# Shaping a minibinder against a Helcococcus kunzii AIG2-like protein

The target is a gamma-glutamylcyclotransferase AIG2-like domain-containing protein from Helcococcus kunzii, possibly just one domain of it.

Target sequence: MKKYIAYGSNLNDEFMRDMGHQGECLAIGAIRNSRIRFRGNGYLNLEIEVGEDEVPVAIWEIDTEVEKNIDIYERFPELYSKVDITVKTDDGLVEGFAYIMNEPASKVPAVPEKWYVDVVTKGYEFRHFDKHALNLALEEIGIIG

Starting 81-residue minibinder: MIIVEPEYQGEVGTYKIESSENLRYFLYMAFDRGYDTVTVTAIEDGKEYTADVSFRDGKFIFSSKSPEESREKVKKLVNAD

Co-folded model of the target and the binder:
Amino acid sequence: MKKYIAYGSNLNDEFMRDMGHQGECLAIGAIRNSRIRFRGNGYLNLEIEVGEDEVPVAIWEIDTEVEKNIDIYERFPELYSKVDITVKTDDGLVEGFAYIMNEPASKVPAVPEKWYVDVVTKGYEFRHFDKHALNLALEEIGIIG
Amino acid sequence: MIIVEPEYQGEVGTYKIESSENLRYFLYMAFDRGYDTVTVTAIEDGKEYTADVSFRDGKFIFSSKSPEESREKVKKLVNAD
């Protein structure tokens, strides 16, 4: 079992069930010194950025079959890499991994489709996350002002 | 039940999609990530209806190599509201 850290569409229980995951997420938390931004073909990327910003995340305990499905979904290792990340939770620090876009897509700003913004927003609402991190990403690309 | 099976580097992912809305989202993400064709299977009353789906010019295309009944079942699911 590995700890997978989700910051985009996989905040939703439905999407993780689609991947073959049974049950609920292990925990929620935040990644310090980070931002999310819309990159590549209009999907979120997690970016380390020293400062006051944090990214809220869900932590999933996954088996090898679920990991294979997420790898294929993310087109690992061609489009995304797995990066070890420390998450701050109410019960302390948790180590896991996240999928982060490879260059050059990771450096290309992109406007997301409305359906994708809606999916991520529903995930934030379902998790009761403060939308600051998402709003900063949306403001940067001009969707909200 | 809806099963979606993209193939990447000789490995096949298996995704059990619960709704037509999530099926469309999965397909958009897959085709945006460069998948050419994705196999979709609808399971109704114990019968399997399998069609290969691709994406061109903003539209889902259902392979003529798949049986007509299967194409129509999968097409109906993809386009359902």
């Amino acid at each position: 079992m590995k700890k997978y850290i989700a910051y985009g569409s996989n905040l939703n229980d439905e999407f993780m069930r689609d991947m073959g995951h049974q049950g609920e997420c292990l925990a929620i938390g935040a990644i310090r010194n980070s931002r999310i931004r819309f990159r590549g073909n209009g999907y979120l990327n997690l970016e380390i950025e020293v400062g006051e910003d944090e990214v809220p995340v869900a932590i999933w305990e996954i088996d090898t079959e679920v990991e294979k499905n997420i790898d294929i979904y993310e087109r690992f290792p061609e489009l995304y890499s797995k990066v070890d990340i420390t998450v701050k939770t109410d019960d302390g620090l948790v180590e896991g991994f996240a999928y982060i876009m490879n260059e050059p897509a990771s450096k290309v700003p992109a406007v997301p489709e409305k359906w994708y913004v809606d999916v991520v927003t529903k995930g934030y609402e379902f998790r009761h996350f403060d939308k600051h991190a998402l709003n900063l990403a949306l403001e940067e690309i001009g969707i909200i002002g | 039940m809806i099963i979606v099976e993209p193939e990447y580097q000789g490995e096949v992912g298996t995704y059990k999609i619960e709704s037509s809305e999530n099926l469309r989202y999965f397909l958009y993400m897959a085709f945006d990530r460069g998948y050419d064709t994705v196999t979709v299977t609808a399971i109704e009353d114990g019968k399997e209806y399998t069609a290969d789906v691709s994406f061109r010019d903003g539209k889902f295309i259902f392979s003529s190599k798949s049986p007509e009944e299967s194409r129509e079942k999968v097409k109906k699911l993809v386009n359902a509201d």

The site spans helical target residues, including F15, D18, I72, Y73, E74 and W115, plus Y43 on a strand and the loop from R75 to L79. Every structure and outcome here is computed; none is measured. Each design mutates the running best, initially the starting binder, and is compared with it.

## 1. D32V

Q: Binder D32, in the first helix, hydrogen-bonds to target Y43 and, through its backbone, N41. With D32V, does the modelled binder hold on differently?

A: Yes, its predicted hold weakens, so D32 stays. Valine packs against target Y43 and W115, but both hydrogen bonds disappear. The added nonpolar contact probably cannot replace them.

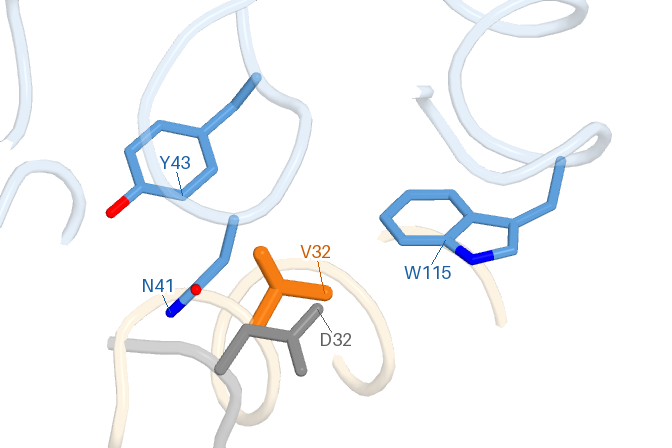
D32V beside target N41, Y43 and W115, with the old side chain gray, the new one orange and target residues blue. Here and below, any dashes link polar atoms that lie close in one sampled model; the discussion ignores those that don't recur across predictions.

## 2. V12I and R33N

Q: Binder V12, on the second strand, grazes target K68 and I72. Helical R33 forms a salt bridge with target E74 and hydrogen-bonds to Y73 and R75. How would binding shift with V12I and R33N?

A: It is predicted to strengthen, and both mutations carry forward. I12 remains peripheral. N33 gives up the salt bridge but keeps those hydrogen bonds and packs against target R75 and L79. A shorter polar residue may fit better, though neither mutation is tested alone.

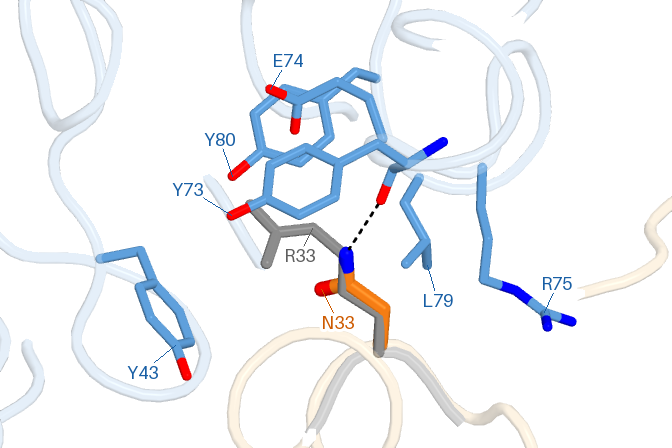
R33N with target Y73, E74, R75 and L79.

## 3. Y25F

Q: Binder Y25, in the first helix, rests against target F15, W115 and V119. Is Y25F beneficial, detrimental or neutral?

A: Detrimental, by prediction, so tyrosine stays. Phenylalanine lacks only the hydroxyl and touches the same residues, so the contacts leave the decline unexplained.

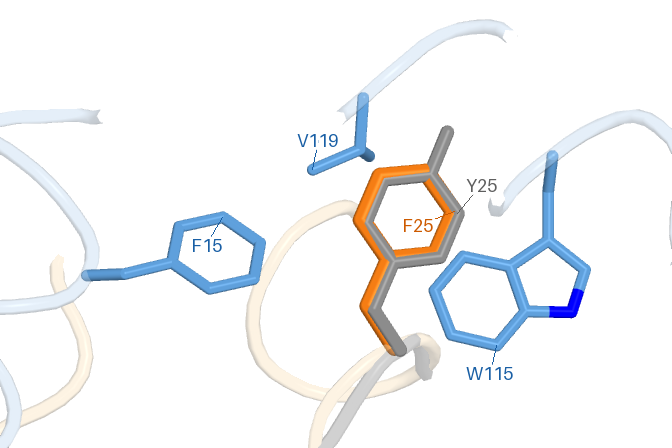
Y25F with target F15, W115 and V119.

## 4. M29K

Q: Binder M29, a helical turn along, lies against target Y43, Y73 and W115. Is binding impaired by M29K?

A: No, predicted binding is enhanced, and K29 joins the running best. Lysine loses target W115 but still packs against both tyrosines and adds a salt bridge to E74. It probably suits this spot by combining a long hydrocarbon stem with a positive tip.

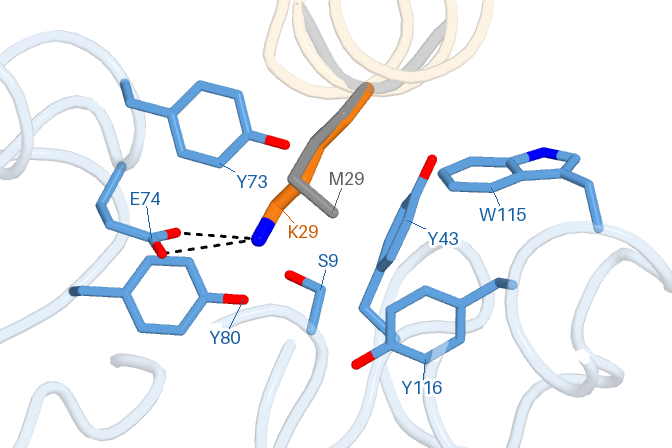
M29K with target Y43, Y73, E74 and W115.

## 5. F26H

Q: Binder F26, in the same helix, packs against target Y73. Is F26H a gain-of-affinity mutation?

A: No, it reduces predicted affinity, and F26 stays. Histidine keeps target Y73 and hydrogen-bonds to D18, but binder Y8 and T14 lose hydrogen bonds and Y15 loses touch with target M19. A polar ring may unsettle this hydrophobic cluster.

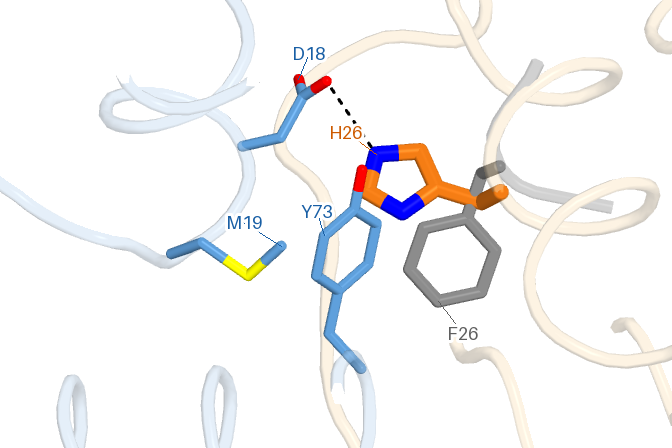
F26H with target D18, M19 and Y73.

## 6. Y35F

Q: Binder Y35, in the loop after that helix, packs against target R75 and hydrogen-bonds to the I72 backbone. Does swapping in Y35F change the binder's hold?

A: Yes, it holds on better in the model, and F35 is kept. The hydrogen bond goes, but the ring now packs against target I72, Y73 and R75. Losing the hydroxyl may let it settle more snugly.

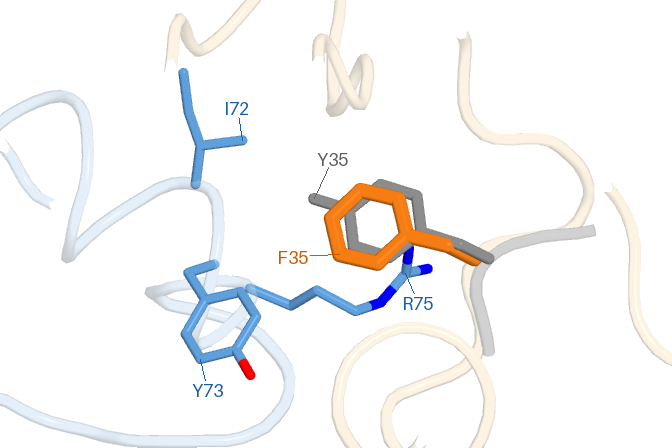
Y35F with target I72, Y73 and R75.

## 7. K29S and F35L

Q: Binder K29 contacts target Y43, Y73 and E74, while F35 contacts I72, Y73 and R75. How would binding shift with K29S and F35L?

A: It is predicted to weaken sharply, and neither is kept. Serine still touches the tyrosines but loses the salt bridge, and leucine retains only target R75. Both losses may contribute, in unknown shares.

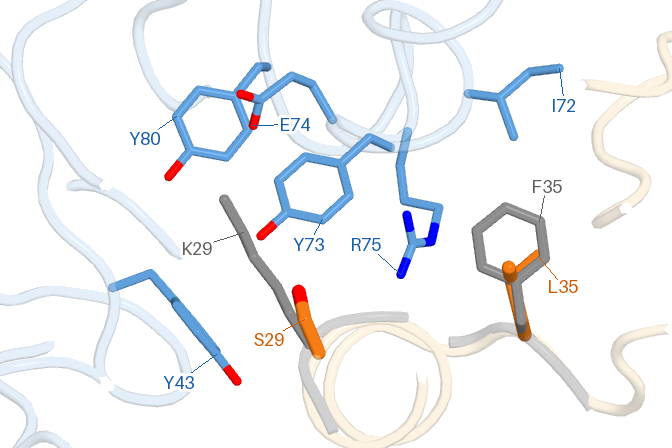
K29S and F35L with target Y43, I72, Y73, E74 and R75.

## 8. K76E

Q: Binder K76, in the second helix, makes no lasting target contact. Which label fits K76E: beneficial, detrimental or neutral?

A: Neutral, as predicted, and K76 stays. Glutamate makes no lasting contact either, so the reversed charge is probably too remote to matter.

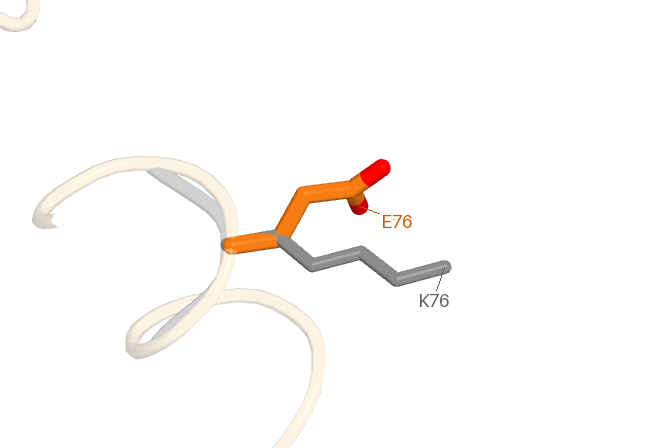
K76E, with no target residue near enough to draw.

## 9. A30S

Q: Binder A30, in the first helix, only brushes target Y73. Does A30S impair binding?

A: Yes, predicted binding is impaired, so alanine stays. Serine also just brushes target Y73, but binder F26 loses its backbone hydrogen bond to that residue and F35 stops packing against it. The hydroxyl may disturb these neighbours.

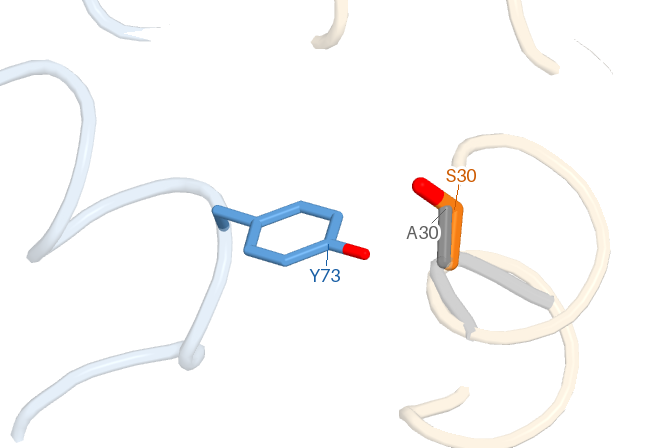
A30S beside target Y73.

## 10. E18A

Q: Binder E18, in a loop, forms a salt bridge with target R17 but lies near the like-charged E14. Does E18A bring a gain in affinity?

A: No, predicted affinity is about unchanged, and E18 stays. Alanine makes a backbone hydrogen bond to target D18. It removes an attraction and a repulsion, which may roughly cancel.

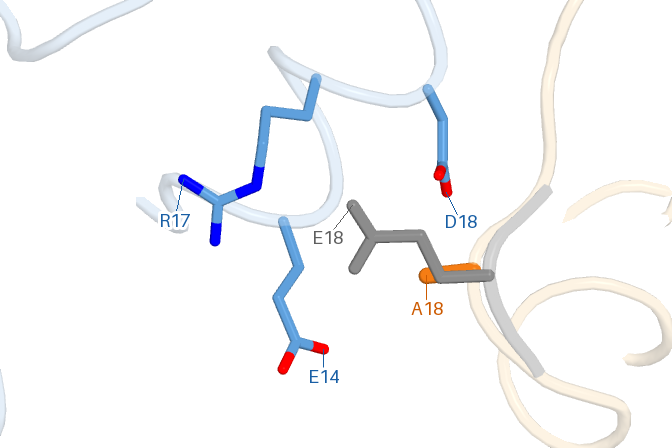
E18A with target E14, R17 and D18.

## 11. Y25N and F35Q

Q: Binder Y25 covers target F15, W115 and V119, and F35 covers I72, Y73 and R75. With Y25N and F35Q, does the binder hold on differently?

A: Yes, its predicted grip loosens, and both are dropped. N25 touches only target W115, while Q35 trades its packing for a hydrogen bond to R75. Small amides probably cover these surfaces poorly, though their separate effects are unknown.

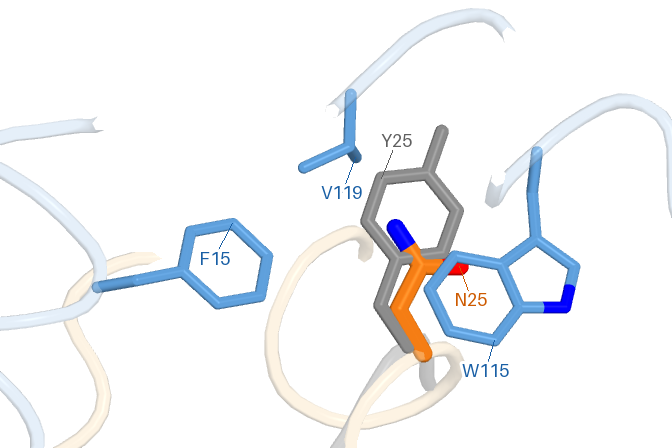
Y25N with target F15, W115 and V119.

## 12. Q9M

Q: Binder Q9, in a loop, skims target F76 and P77. How would binding shift with Q9M?

A: It is predicted to stay about level, so Q9 remains. Methionine is just as marginal, and probably buries too little surface to help.

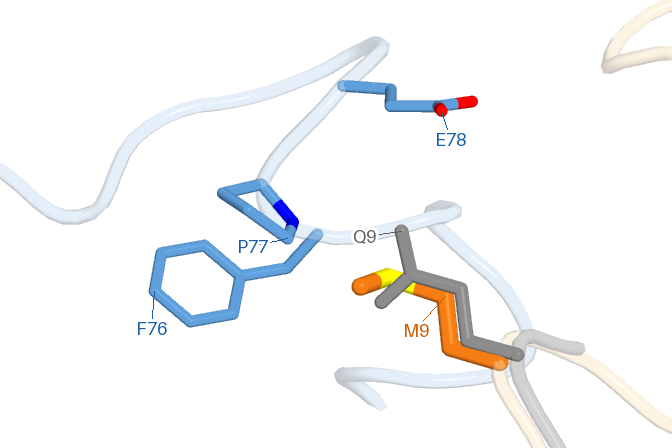
Q9M with target F76, P77 and E78.

## 13. P6L

Q: Binder P6, on the first strand, now only grazes target I72. Would you call P6L beneficial, detrimental or neutral?

A: Beneficial, by prediction, and L6 carries forward. Leucine packs against target I72 and Y73, and binder F26 gains contact with target M19. The longer reach probably fills out the hydrophobic interface, outweighing a hydrogen bond lost between binder Y15 and target Y73.

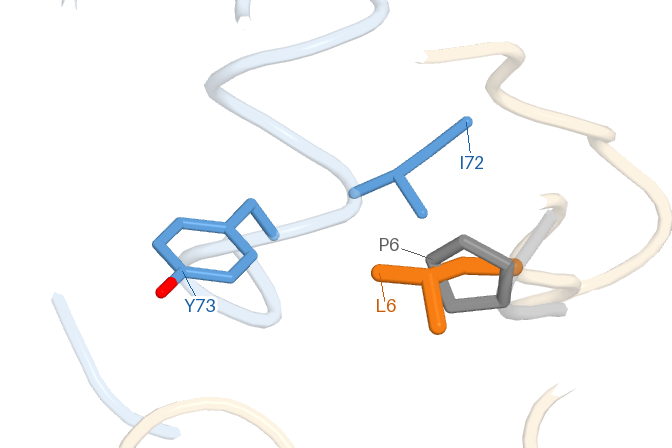
P6L with target I72 and Y73.

## 14. E18Y

Q: Binder E18 packs against target R17 and pairs with its charge. Is binding impaired by E18Y?

A: No, predicted binding is preserved, and E18 stays. Tyrosine keeps the packing without the salt bridge. As with alanine, the result suggests that this charge is dispensable.

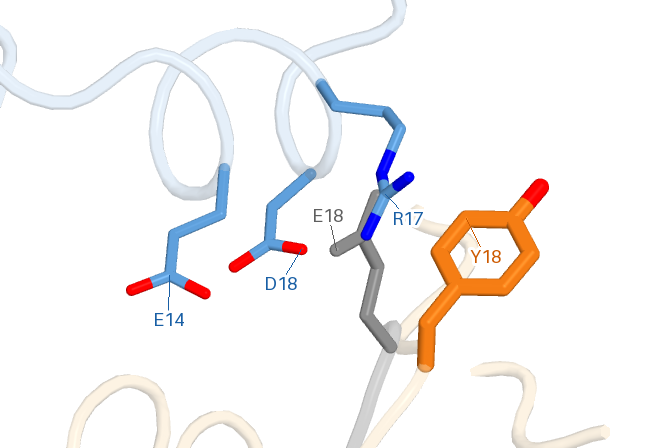
E18Y with target E14, R17 and D18.

## 15. Y8D

Q: Binder Y8, on the first strand, packs against target R75 and hydrogen-bonds to E78. Is Y8D a gain-of-affinity mutation?

A: No, predicted affinity hardly moves, and Y8 remains. Aspartate forms a salt bridge with target R75 but sits near negative E78, which may offset the benefit.

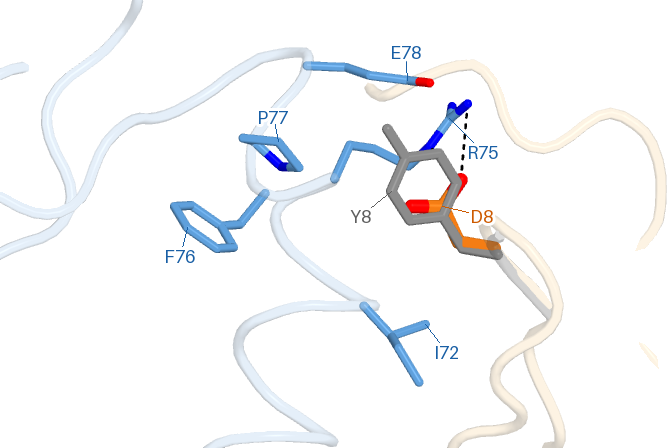
Y8D with target R75 and E78.

## 16. E11A

Q: Binder E11, on the second strand, leans on target I72. Does swapping in E11A alter the binder's hold?

A: Not really; the prediction is much as before, and E11 stays. Alanine still touches target I72, suggesting that the carboxylate adds little.

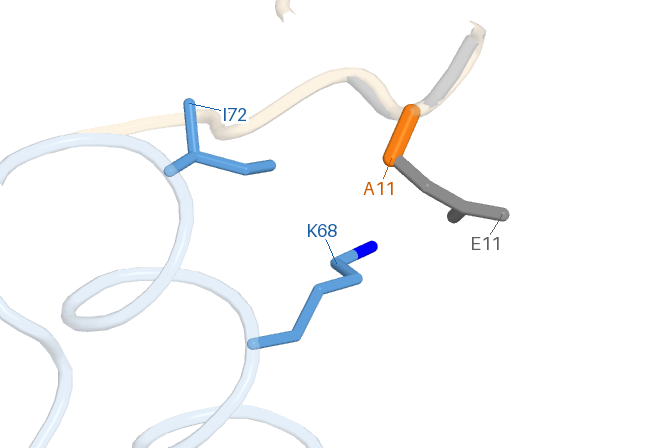
E11A with target K68 and I72.

## What this target wants

The overall best is design 13, carrying P6L, V12I, M29K, R33N and Y35F. It is predicted to bind far better than the start, with a confidently modelled interface.

Final sequence: MIIVELEYQGEIGTYKIESSENLRYFLYKAFDNGFDTVTVTAIEDGKEYTADVSFRDGKFIFSSKSPEESREKVKKLVNAD

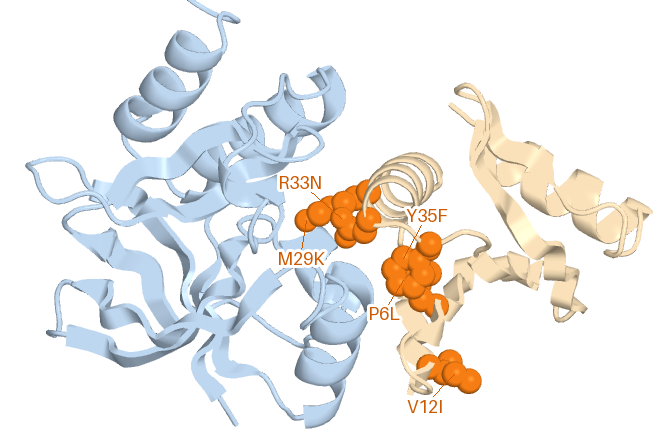
The final complex, with the target pale blue, the binder pale orange and side chains that differ from the start as orange spheres.

The predictions favor hydrophobic cover around target I72 and Y73, supplied by binder L6, F26 and F35, with alanine nearby at 30. They also favor binder Y25 against target F15, W115 and V119. Binder Y15, never varied, spans target D18, M19, N69 and Y73.

The favored polar residues are binder K29, which packs against tyrosines while reaching target E74, and D32, which hydrogen-bonds to target N41 and Y43. Binder N33 supports the interface along target Y73 and R75, although its benefit cannot be separated from that of I12.

Binder positions 8, 9, 11, 18 and 76 tolerate the mutations tried without predicted gain. The predictions argue against added polarity at binder 26 or 30, valine at 32, phenylalanine at 25, and shrinking 35 together with 25 or 29.